An antibody Fv against the toxin RelE3, mutation by mutation

The target is RelE3, a gammaproteobacterial toxin; RelE-family toxins typically stop bacterial growth by cutting messenger RNA. The binder is an antibody Fv, with its heavy chain called HC here and its light chain LC.

Target, RelE3: MATVVYSARALDHLEQAFAFLRRENPRAARESVVAIRSAATLLAAHPLAGRRLHGDIRELVISFGQTGYVALYRFVPARQEIRILAIRHQRELHYRP

Starting design, HC then LC: VH: QVQLVQSGAEVKKPGSSVKVSCKASGGSISNDAISWVRQAPGQGLEWMGWIFPVFGLANYAQKFQGRVIITADESSNTAYMELNSLKSEDTAVYYCAKKLVVPSPRSPGYSYVGFDIWGQGTMVTVSS VL: DIVLTQTPLSLPVSLGDQASISCRSSQSLVDDDGDSRLHWYLQKPGQSPKLLIYKASNRASGVPDRFSGSGSGTDFTLKISRVEAEDLGVYFCSQDLSYRVTTFGAGTKLELK

Predicted complex (target, then binder):
Amino acid sequence: MATVVYSARALDHLEQAFAFLRRENPRAARESVVAIRSAATLLAAHPLAGRRLHGDIRELVISFGQTGYVALYRFVPARQEIRILAIRHQRELHYRP
Amino acid sequence: QVQLVQSGAEVKKPGSSVKVSCKASGGSISNDAISWVRQAPGQGLEWMGWIFPVFGLANYAQKFQGRVIITADESSNTAYMELNSLKSEDTAVYYCAKKLVVPSPRSPGYSYVGFDIWGQGTMVTVSS
Amino acid sequence: DIVLTQTPLSLPVSLGDQASISCRSSQSLVDDDGDSRLHWYLQKPGQSPKLLIYKASNRASGVPDRFSGSGSGTDFTLKISRVEAEDLGVYFCSQDLSYRVTTFGAGTKLELK
């Protein structure tokens, strides 16, 4: 199984996104923790699970409730590493009637 | 208000290890990153690393990589810093600290800033 | 590797004086929001550091208005309009711009003449 590591940028994104959720929607914040842990486990077992964007860069949508995160990552086979490069909070996708 | 209370002073021999605890009260340790900062006698502050307990993620200053282990136990509401292979130059006061979160007018709406909550410090003395 | 250089390292004062402490960064500290991620602390003898100013110019809660911070980018100043006895100690600047990695200046000791 591959090791999941986070870049400093991804950690900053995660900290900021979690600070927002924890204060605005504590239930979603708790759900996001479960979702992030599950996604890390998925990528460790299945490094190519995310959608390929270009080169060795992949994208994984991490959903919880009505929202989610988008993780940008690469798999480095020589080191058996999943490198999380960026994380952003997915915007609301529902169209307003 | 959150308070951070650290374990008591320790005297250690060179080559041994120390594990300093940092217990939170008045709030959960698991929701925010906890940093460890040390200060040798008469010297400045030196950041050692941090842990984001809810995600189980830790990061270390390059100087301490390989010697420091930072962990957290959510059930006891306590963070830990373990420093291995102690030398006399590791004699210092060790602090745990937590950043202030302030509203931000920009996305995502909140920002972590400087350390506003500090433990009382733990003196670790390394001598033969 | 962002280096913070504080000047002076020692600042002798009389009570009631204005004091001014400089912190210079080797790189710009402006973040994506346009804020400079430079913070100031006071450490009194035998105590933990206390946050005074965050993001260059914002006073932390409970900090008297005689403390003010200014500057942006690479050059920053902390001013104390009228030094009181409880203001004596060591002042540190710090930055946390790009990462979980924090660096500190070497400190400025504010002490009586």
């Amino acid at each position: 199984m591959a090791t999941v590591v986070y870049s400093a940028r991804a950690l900053d994104h995660l900290e900021q996104a979690f600070a927002f959720l924890r204060r605005e929607n504590p239930r979603a914040a708790r759900e996001s923790v479960v979702a992030i842990r599950s996604a890390a486990t998925l990528l460790a077992a299945h490094p190519l699970a995310g959608r390929r964007l270009h080169g060795d860069i992949r994208e994984l949508v991490i959903s919880f409730g009505q929202t989610g995160y988008v993780a940008l990552y690469r798999f480095v086979p020589a080191r058996q590493e999943i490198r999380i490069l960026a994380i952003r909070h997915q915007r609301e996708l529902h169209y307003r009637p | 208000q959150v308070q951070l209370v650290q374990s008591g002073a320790e005297v250690k021999k060179p080559g041994s290890s120390v594990k300093v605890s940092c217990k939170a009260s008045g709030g959960s340790i698991s929701n925010d990153a906890i940093s460890w900062v040390r200060q040798a006698p008469g010297q400045g502050l030196e950041w050692m690393g941090w842990i984001f307990p809810v995600f189980g993620l830790a990061n270390y200053a390059q100087k301490f990589q390989g010697r420091v282990i930072i962990t957290a136990d959510e059930s006891s509401n306590t963070a830990y810093m373990e420093l291995n292979s102690l030398k006399s130059e590791d004699t210092a006061v060790y602090y745990c600290a937590k950043k202030l979160v302030v509203p931000s007018p920009r996305s995502p709406g909140y920002s972590y800033v400087g350390f506003d909550i500090w433990g009382q410090g733990t003196m670790v003395t390394v001598s033969s | 590797d962002i280096v913070l250089t504080q000047t002076p390292l020692s600042l002798p004062v009389s009570l009631g004086d204005q004091a001014s402490i400089s912190c210079r960064s080797s790189q710009s500290l402006v973040d994506d929001d346009g804020d400079s991620r430079l913070h100031w602390y006071l450490q009194k003898p035998g105590q933990s550091p206390k946050l005074l100013i965050y993001k260059a110019s914002n006073r932390a809660s409970g900090v008297p208005d005689r403390f003010s911070g200014s500057g942006s980018g690479t050059d920053f100043t902390l001013k104390i309009s009228r030094v009181e006895a409880e203001d004596l100690g060591v002042y540190f600047c710090s930055q946390d711009l790009s990462y979980r990695v924090t660096t500190f200046g070497a400190g400025t000791k504010l002490e009586l003449k």

Residues are numbered sequentially along each chain as shown, not by an antibody scheme. Every structure and every outcome described here comes from a model's prediction, not from an experiment, so whether any of these designs really binds is unknown.

The starting design sits mostly on the target's helical surface, and HC does most of the work. From CDR-H2, F55 reaches into a greasy patch made by target L14, F18, V33 and I36. V54 lies beside it against F18 and V33, and its backbone hydrogen-bonds to R37. F52 rests on E15 and F18, L57 on Y6 and L11, and W50 on L11. In CDR-H1, D32 forms a salt bridge with target R22, and N31 touches the same arginine. CDR-H3 covers the neighbouring stretch: V101 meets R23, P108 meets Q16 and F20, Y110 contacts F20, R23 and E24 with a hydrogen bond to E24, and Y112 lies on E15 and A19. LC adds Y99 against A8, and R100, which contacts L11 and D12 and pairs with E15. Each variant below is compared with the incumbent, the best design up to that point.

The first variant carries two mutations, HC V101T and LC Y99I. Together they are expected to hurt badly, and the incumbent stays. In the incumbent, V101 touches target R23 and Y99 touches A8; in the variant, the model settles on no reliable placement for either new side chain. Isoleucine gives up tyrosine's aromatic ring and hydroxyl, which may matter at this edge, but the pair cannot be separated.

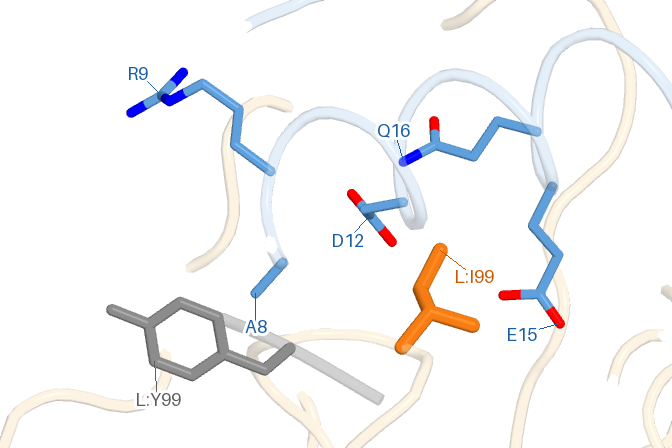
LC Y99I, with the variant laid onto the earlier design's pose and target residues A8, R9, D12, E15 and Q16 in blue; the old side chain is gray and the new one orange. Each close-up shows one of several predicted models, with close polar atoms joined by dashes; a bond that most other predictions lack is treated as absent in the text.

Next comes HC L57I, alone. It is expected neither to help nor to hurt, so the incumbent is kept. L57 touches target Y6 and L11, and I57 touches the same two residues. The likely reason is simple: leucine and isoleucine are equally greasy and nearly the same size.

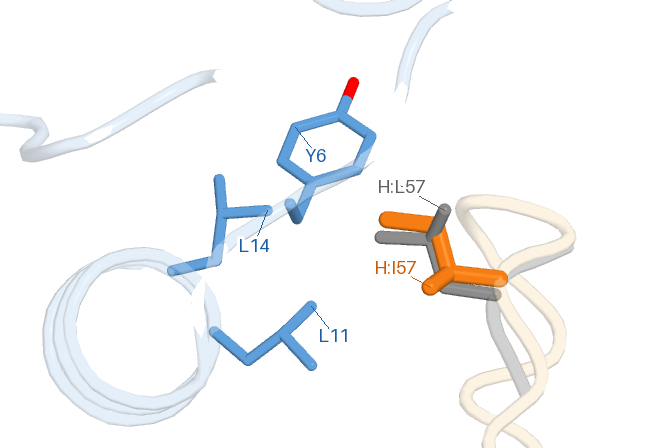
HC L57I beside target residues Y6, L11 and L14.

HC F52W enlarges an aromatic side chain in CDR-H2. The prediction is again about level, and the mutation is not carried forward. F52 lies against target E15 and F18; W52 keeps both and adds L14. Elsewhere, though, L57 loses L11, V101 loses R23, and Y110 loses its hydrogen bond to E24. The wider ring probably gains locally about what the rest of the interface gives up.

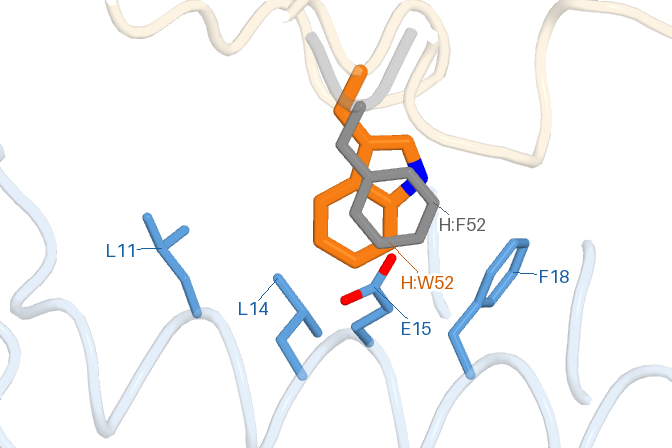
HC F52W beside target residues L11, L14, E15 and F18.

Two CDR-H3 mutations come together in the next variant, HC P108R and Y112G. The pair is expected to make little difference, and the incumbent remains. P108 had touched target Q16 and F20, whereas R108 only grazes F20. Y112 had covered E15 and A19, and G112, having no side chain, makes no lasting contact. The one gain is a hydrogen bond from the backbone of N31 to R22. The contacts don't explain why so much loss costs so little, though they suggest that the original P108 and Y112 contribute modestly.

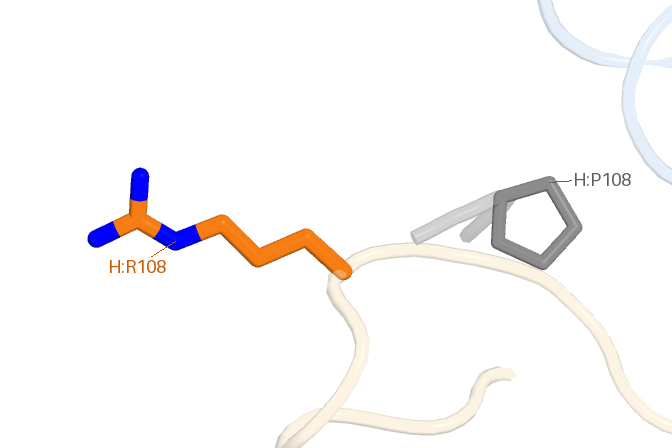
HC P108R, with the old binder laid onto the new pose; no target residue is close enough to be drawn.

HC N31D and Y112W make up the following variant. It is expected to hurt severely, and neither mutation is kept. N31 sits on target R22 and Y112 on E15 and A19, but the model gives no dependable position for D31 or W112. An acid near R22 looks acceptable on charge, so the extra bulk of tryptophan at 112 is the likelier problem, although the pair leaves this open.

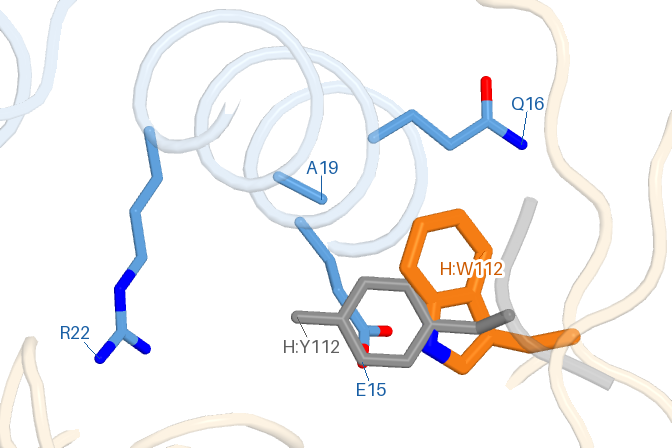
HC Y112W beside target residues E15, Q16, A19 and R22.

HC V54W and L57F both put larger aromatic rings into CDR-H2. This variant is expected to hurt badly, and the incumbent holds. V54 is a small side chain against target F18 and V33, with its backbone bonded to R37, while L57 covers Y6 and L11. Neither replacement is placed with any certainty. All four side chains are greasy, so size is the probable fault, but which mutation does more harm is unknown.

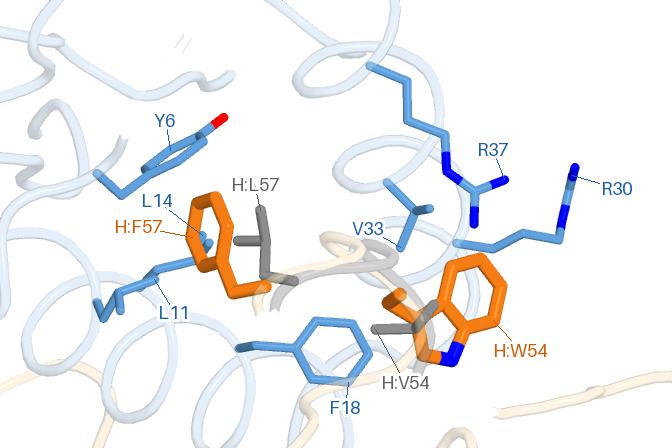
HC V54W and L57F, with the variant laid onto the earlier design's pose and target residues Y6, L11, L14, F18, R30, V33 and R37 drawn.

HC D32L and P108G are tried as a pair. The prediction is a large loss, and the incumbent is unchanged. D32 holds a salt bridge with target R22, and P108 touches Q16 and F20; the variant has no trustworthy pose from which to read new contacts. Leucine cannot pair with an arginine, which probably accounts for part of the loss, while the share due to glycine at 108 can't be told.

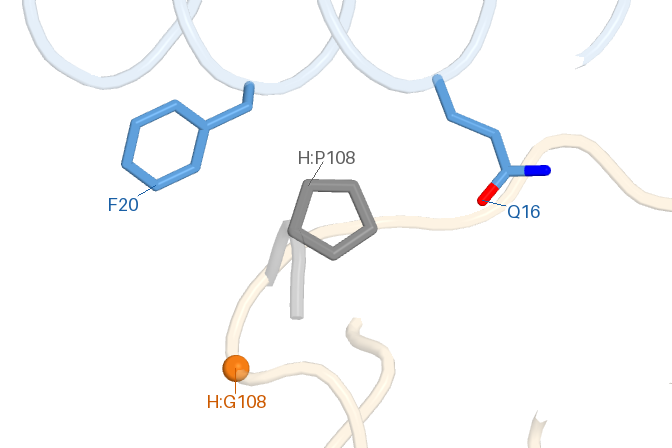
HC P108G, with the variant laid onto the earlier design's pose and target residues Q16 and F20 drawn.

HC D32Q changes the same CDR-H1 position, this time alone. It is expected to hurt, plainly though not drastically, and D32 stays. The salt bridge with target R22 is gone, and Q32 merely brushes E15. The backbone of A33 gains a hydrogen bond to E15, but L57 loses L11, V101 loses R23, and Y110 loses its bond to E24. Glutamine is polar but uncharged, so the lost charge pairing is the natural explanation.

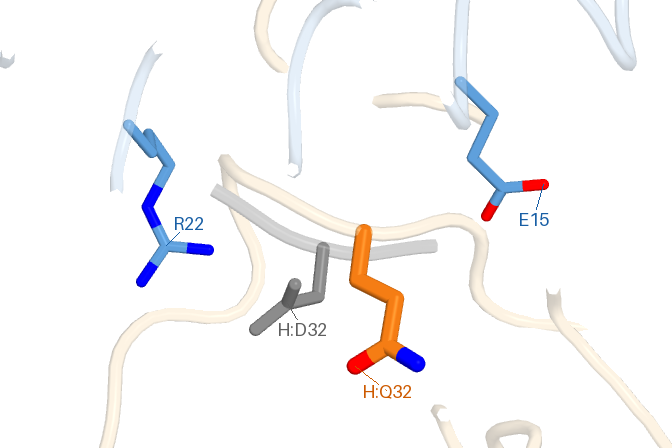
HC D32Q beside target residues E15 and R22.

HC F55Q places a polar side chain at the centre of CDR-H2. It is expected to hurt badly, and F55 is retained. F55 fills the patch formed by target L14, F18, V33 and I36, and the model finds no convincing position for Q55. Glutamine would have to bury a polar amide among greasy side chains, which likely explains the loss.

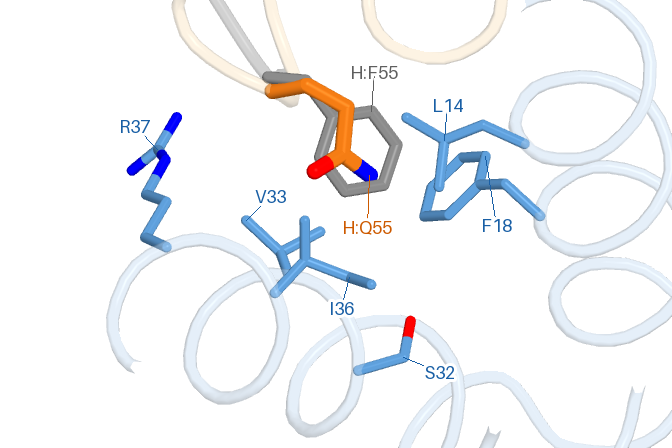
HC F55Q beside target residues L14, F18, S32, V33, I36 and R37.

HC F55W keeps that position aromatic but makes it larger. It is expected to hurt, by a clear margin, and it too is set aside. W55 still touches target L14, F18, V33 and I36, yet the whole pose shifts. D32 leaves R22 and ends up near E15, where like charges repel; F52 loses F18, and the V54 backbone loses R37. New hydrogen bonds, from N31 to R22 and from the A33 backbone to E15, do not make up for this. The extra size of tryptophan probably forces the shift.

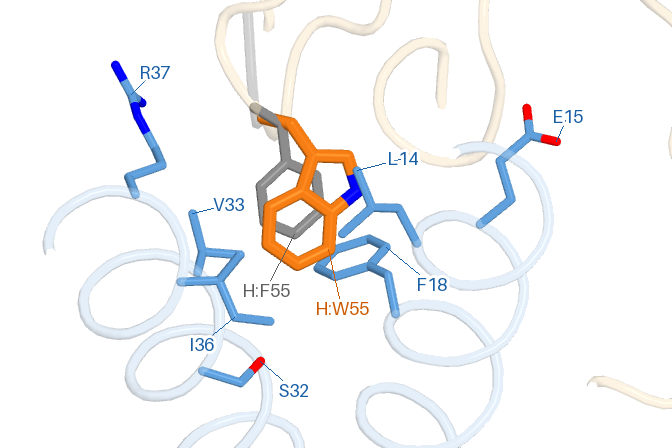
HC F55W beside target residues L14, E15, F18, S32, V33, I36 and R37.

HC Y112M is a single mutation in CDR-H3. It is expected to help, and the variant becomes the new incumbent. Y112 lay on target E15 and A19; M112 keeps E15 and exchanges A19 for Q16. Around it, P108 gains A17 and LC D32 forms a salt bridge with target R9, while Y110 loses its packing against E24. A slimmer, flexible side chain may simply suit this spot better than a ring.

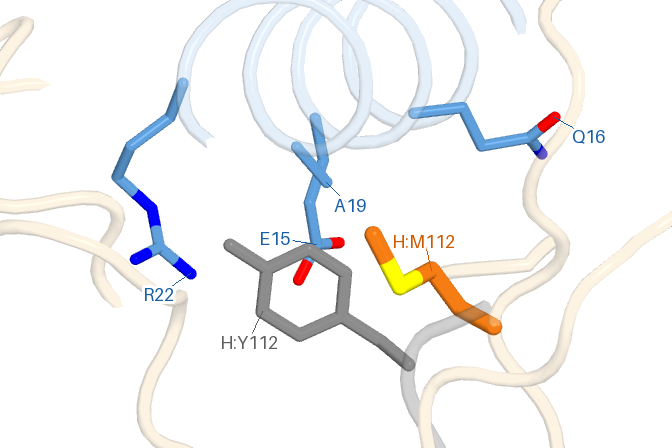
HC Y112M beside target residues E15, Q16, A19 and R22.

On this M112 background, HC F52D is paired with LC Y99I. The two are expected to hurt badly, and the incumbent stands. F52 now touches target L14, E15 and F18, and LC Y99 touches D12; neither D52 nor I99 is placed reliably. Aspartate would bring a negative charge towards E15 and greasy neighbours, a likely cause of trouble, though LC Y99I may contribute.

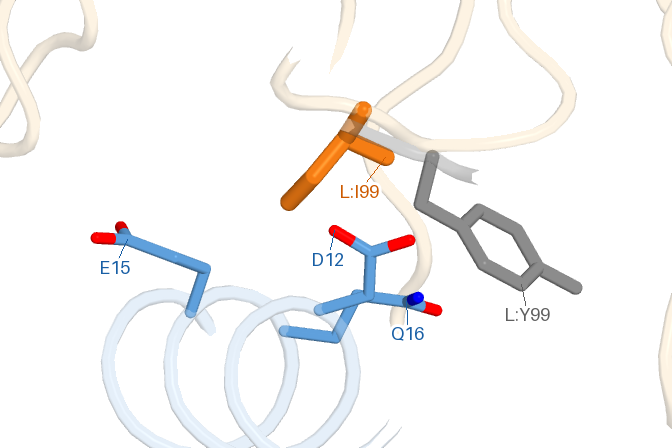
LC Y99I beside target residues D12, E15 and Q16.

HC D32E and V54Q form the next pair. They are expected to hurt severely, and both are dropped. The incumbent has D32 paired with target R22, and V54 against F18 and V33 with its backbone bonded to R37; the model loses confidence in both places. Glutamate keeps the negative charge, so the polar glutamine facing F18 and V33 is the easier one to suspect, but no variant separates them.

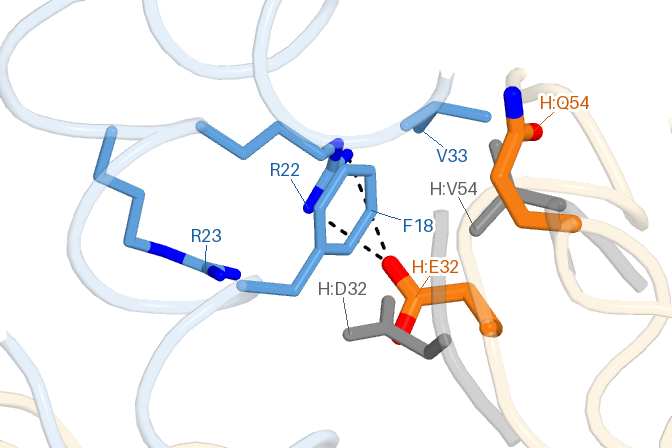
HC V54Q and D32E beside target residues F18, R22, R23 and V33.

HC F55M and G56E sit side by side in CDR-H2. The pair is expected to hurt badly, and the incumbent is kept. M55 holds on to target L14 and I36 but loses F18 and V33. E56 gains a salt bridge with R37, where G56 had almost no contact. The pose also shifts: P108 loses A17, M112 loses Q16, and LC Y99 loses D12. A new charge pair evidently does not offset the poorer filling of the greasy patch, if that is indeed the cause.

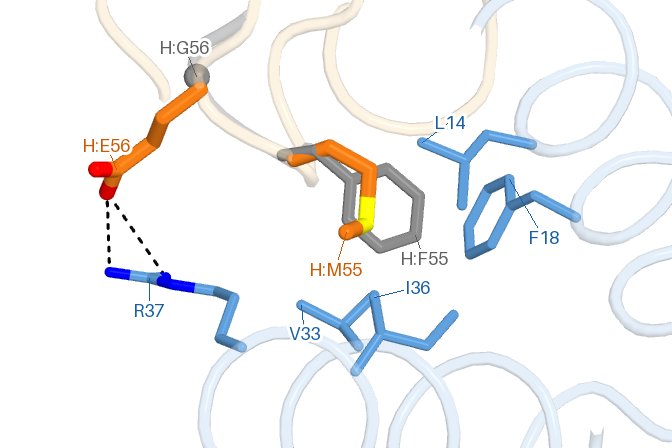
HC F55M and G56E beside target residues L14, F18, V33, I36 and R37.

HC G109Y and Y110M change two neighbours in CDR-H3. Together they are expected to help, and both are carried forward. G109 hardly met target F20, whereas Y109 reaches Q16, A17, R88 and E92, and its side chain hydrogen-bonds to E92 and to the backbone of H89. M110 keeps F20 and R23, adds A19 and a backbone-to-backbone hydrogen bond with Q16, and gives up the bond to E24. P108 exchanges Q16 and A17 for H89. Tyrosine's ability to combine ring contacts with hydrogen bonding is a plausible reason, but the two mutations are not tested apart.

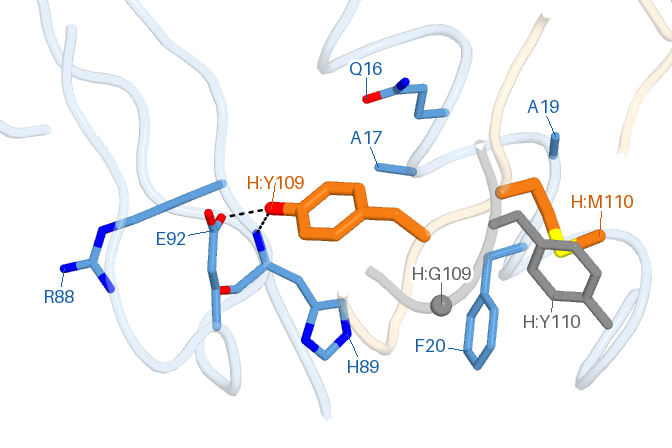
HC Y110M and G109Y beside target residues Q16, A17, A19, F20, R88, H89 and E92.

HC A33I is a single mutation in CDR-H1. It is expected to hurt badly, and A33 remains. A33 comes only lightly near target E15, and I33 has no reliable position in the model. Isoleucine is much bulkier than alanine, so crowding is the likely reason.

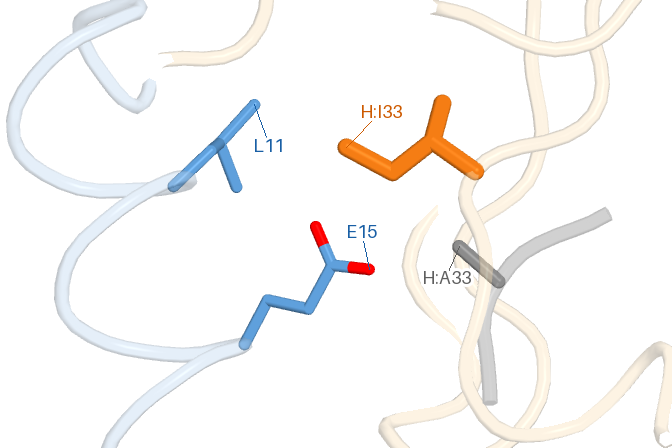
HC A33I beside target residues L11 and E15.

HC W50H and P108Y are combined in the next variant. The pair is expected to help, and it replaces the incumbent. H50 nearly gives up the contact W50 had with target L11. Y108 keeps P108's contacts with F20 and H89 and adds R91. The larger aromatic side chain at 108 is the more visible gain, but the contribution of H50 remains unknown.

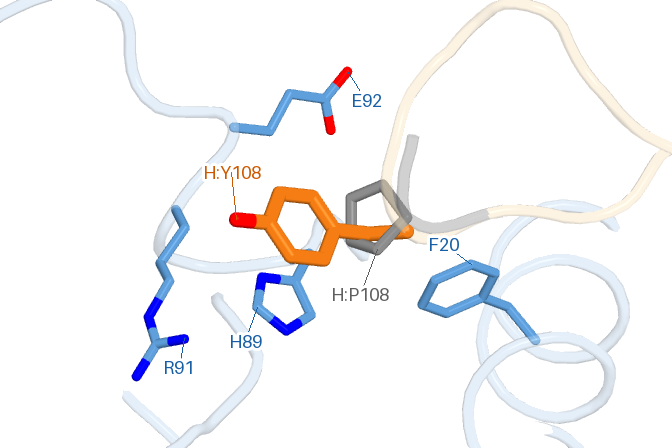
HC P108Y beside target residues F20, H89, R91 and E92.

That last variant is the best of the run, and the model expects it to be far better than the starting design. It carries five mutations, all in HC: W50H, P108Y, G109Y, Y110M and Y112M.

Final design, HC then LC: VH: QVQLVQSGAEVKKPGSSVKVSCKASGGSISNDAISWVRQAPGQGLEWMGHIFPVFGLANYAQKFQGRVIITADESSNTAYMELNSLKSEDTAVYYCAKKLVVPSPRSYYMSMVGFDIWGQGTMVTVSS VL: DIVLTQTPLSLPVSLGDQASISCRSSQSLVDDDGDSRLHWYLQKPGQSPKLLIYKASNRASGVPDRFSGSGSGTDFTLKISRVEAEDLGVYFCSQDLSYRVTTFGAGTKLELK

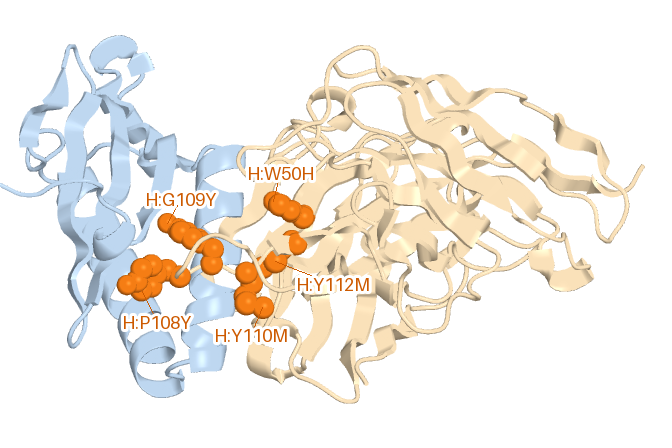
The whole final complex, with the target pale blue, the binder pale orange, and the side chains that differ from the start shown as orange spheres.

What the predictions favor on this target is a greasy CDR-H2, an acid in CDR-H1 and a well-filled CDR-H3. HC F55 is the clearest anchor. It wants phenylalanine against L14, F18, V33 and I36: glutamine and tryptophan each hurt alone, and methionine fails alongside G56E. V54 seems to want a small, greasy side chain, though its tryptophan and glutamine versions were tried only in pairs. Position 57 accepts leucine or isoleucine, and position 52 accepts phenylalanine or tryptophan; phenylalanine at 57 and aspartate at 52 appear only in failed pairs.

In CDR-H1, aspartate at 32 is best kept for R22, since glutamine alone hurts and the leucine and glutamate variants, both paired, do worse. A33 should stay small. In CDR-H3, methionine suits 112, glycine there is tolerated alongside P108R, and tryptophan is doubtful. Tyrosines at 108 and 109 extend the contact towards F20, H89, R91 and E92, and methionine at 110 accompanies that gain, though these changes came in pairs. LC Y99 is best left alone, because isoleucine there appears only in two failed pairs. The things to avoid are polar groups in the greasy patch, extra bulk where the fit is already close, and the loss of the negative charge facing R22.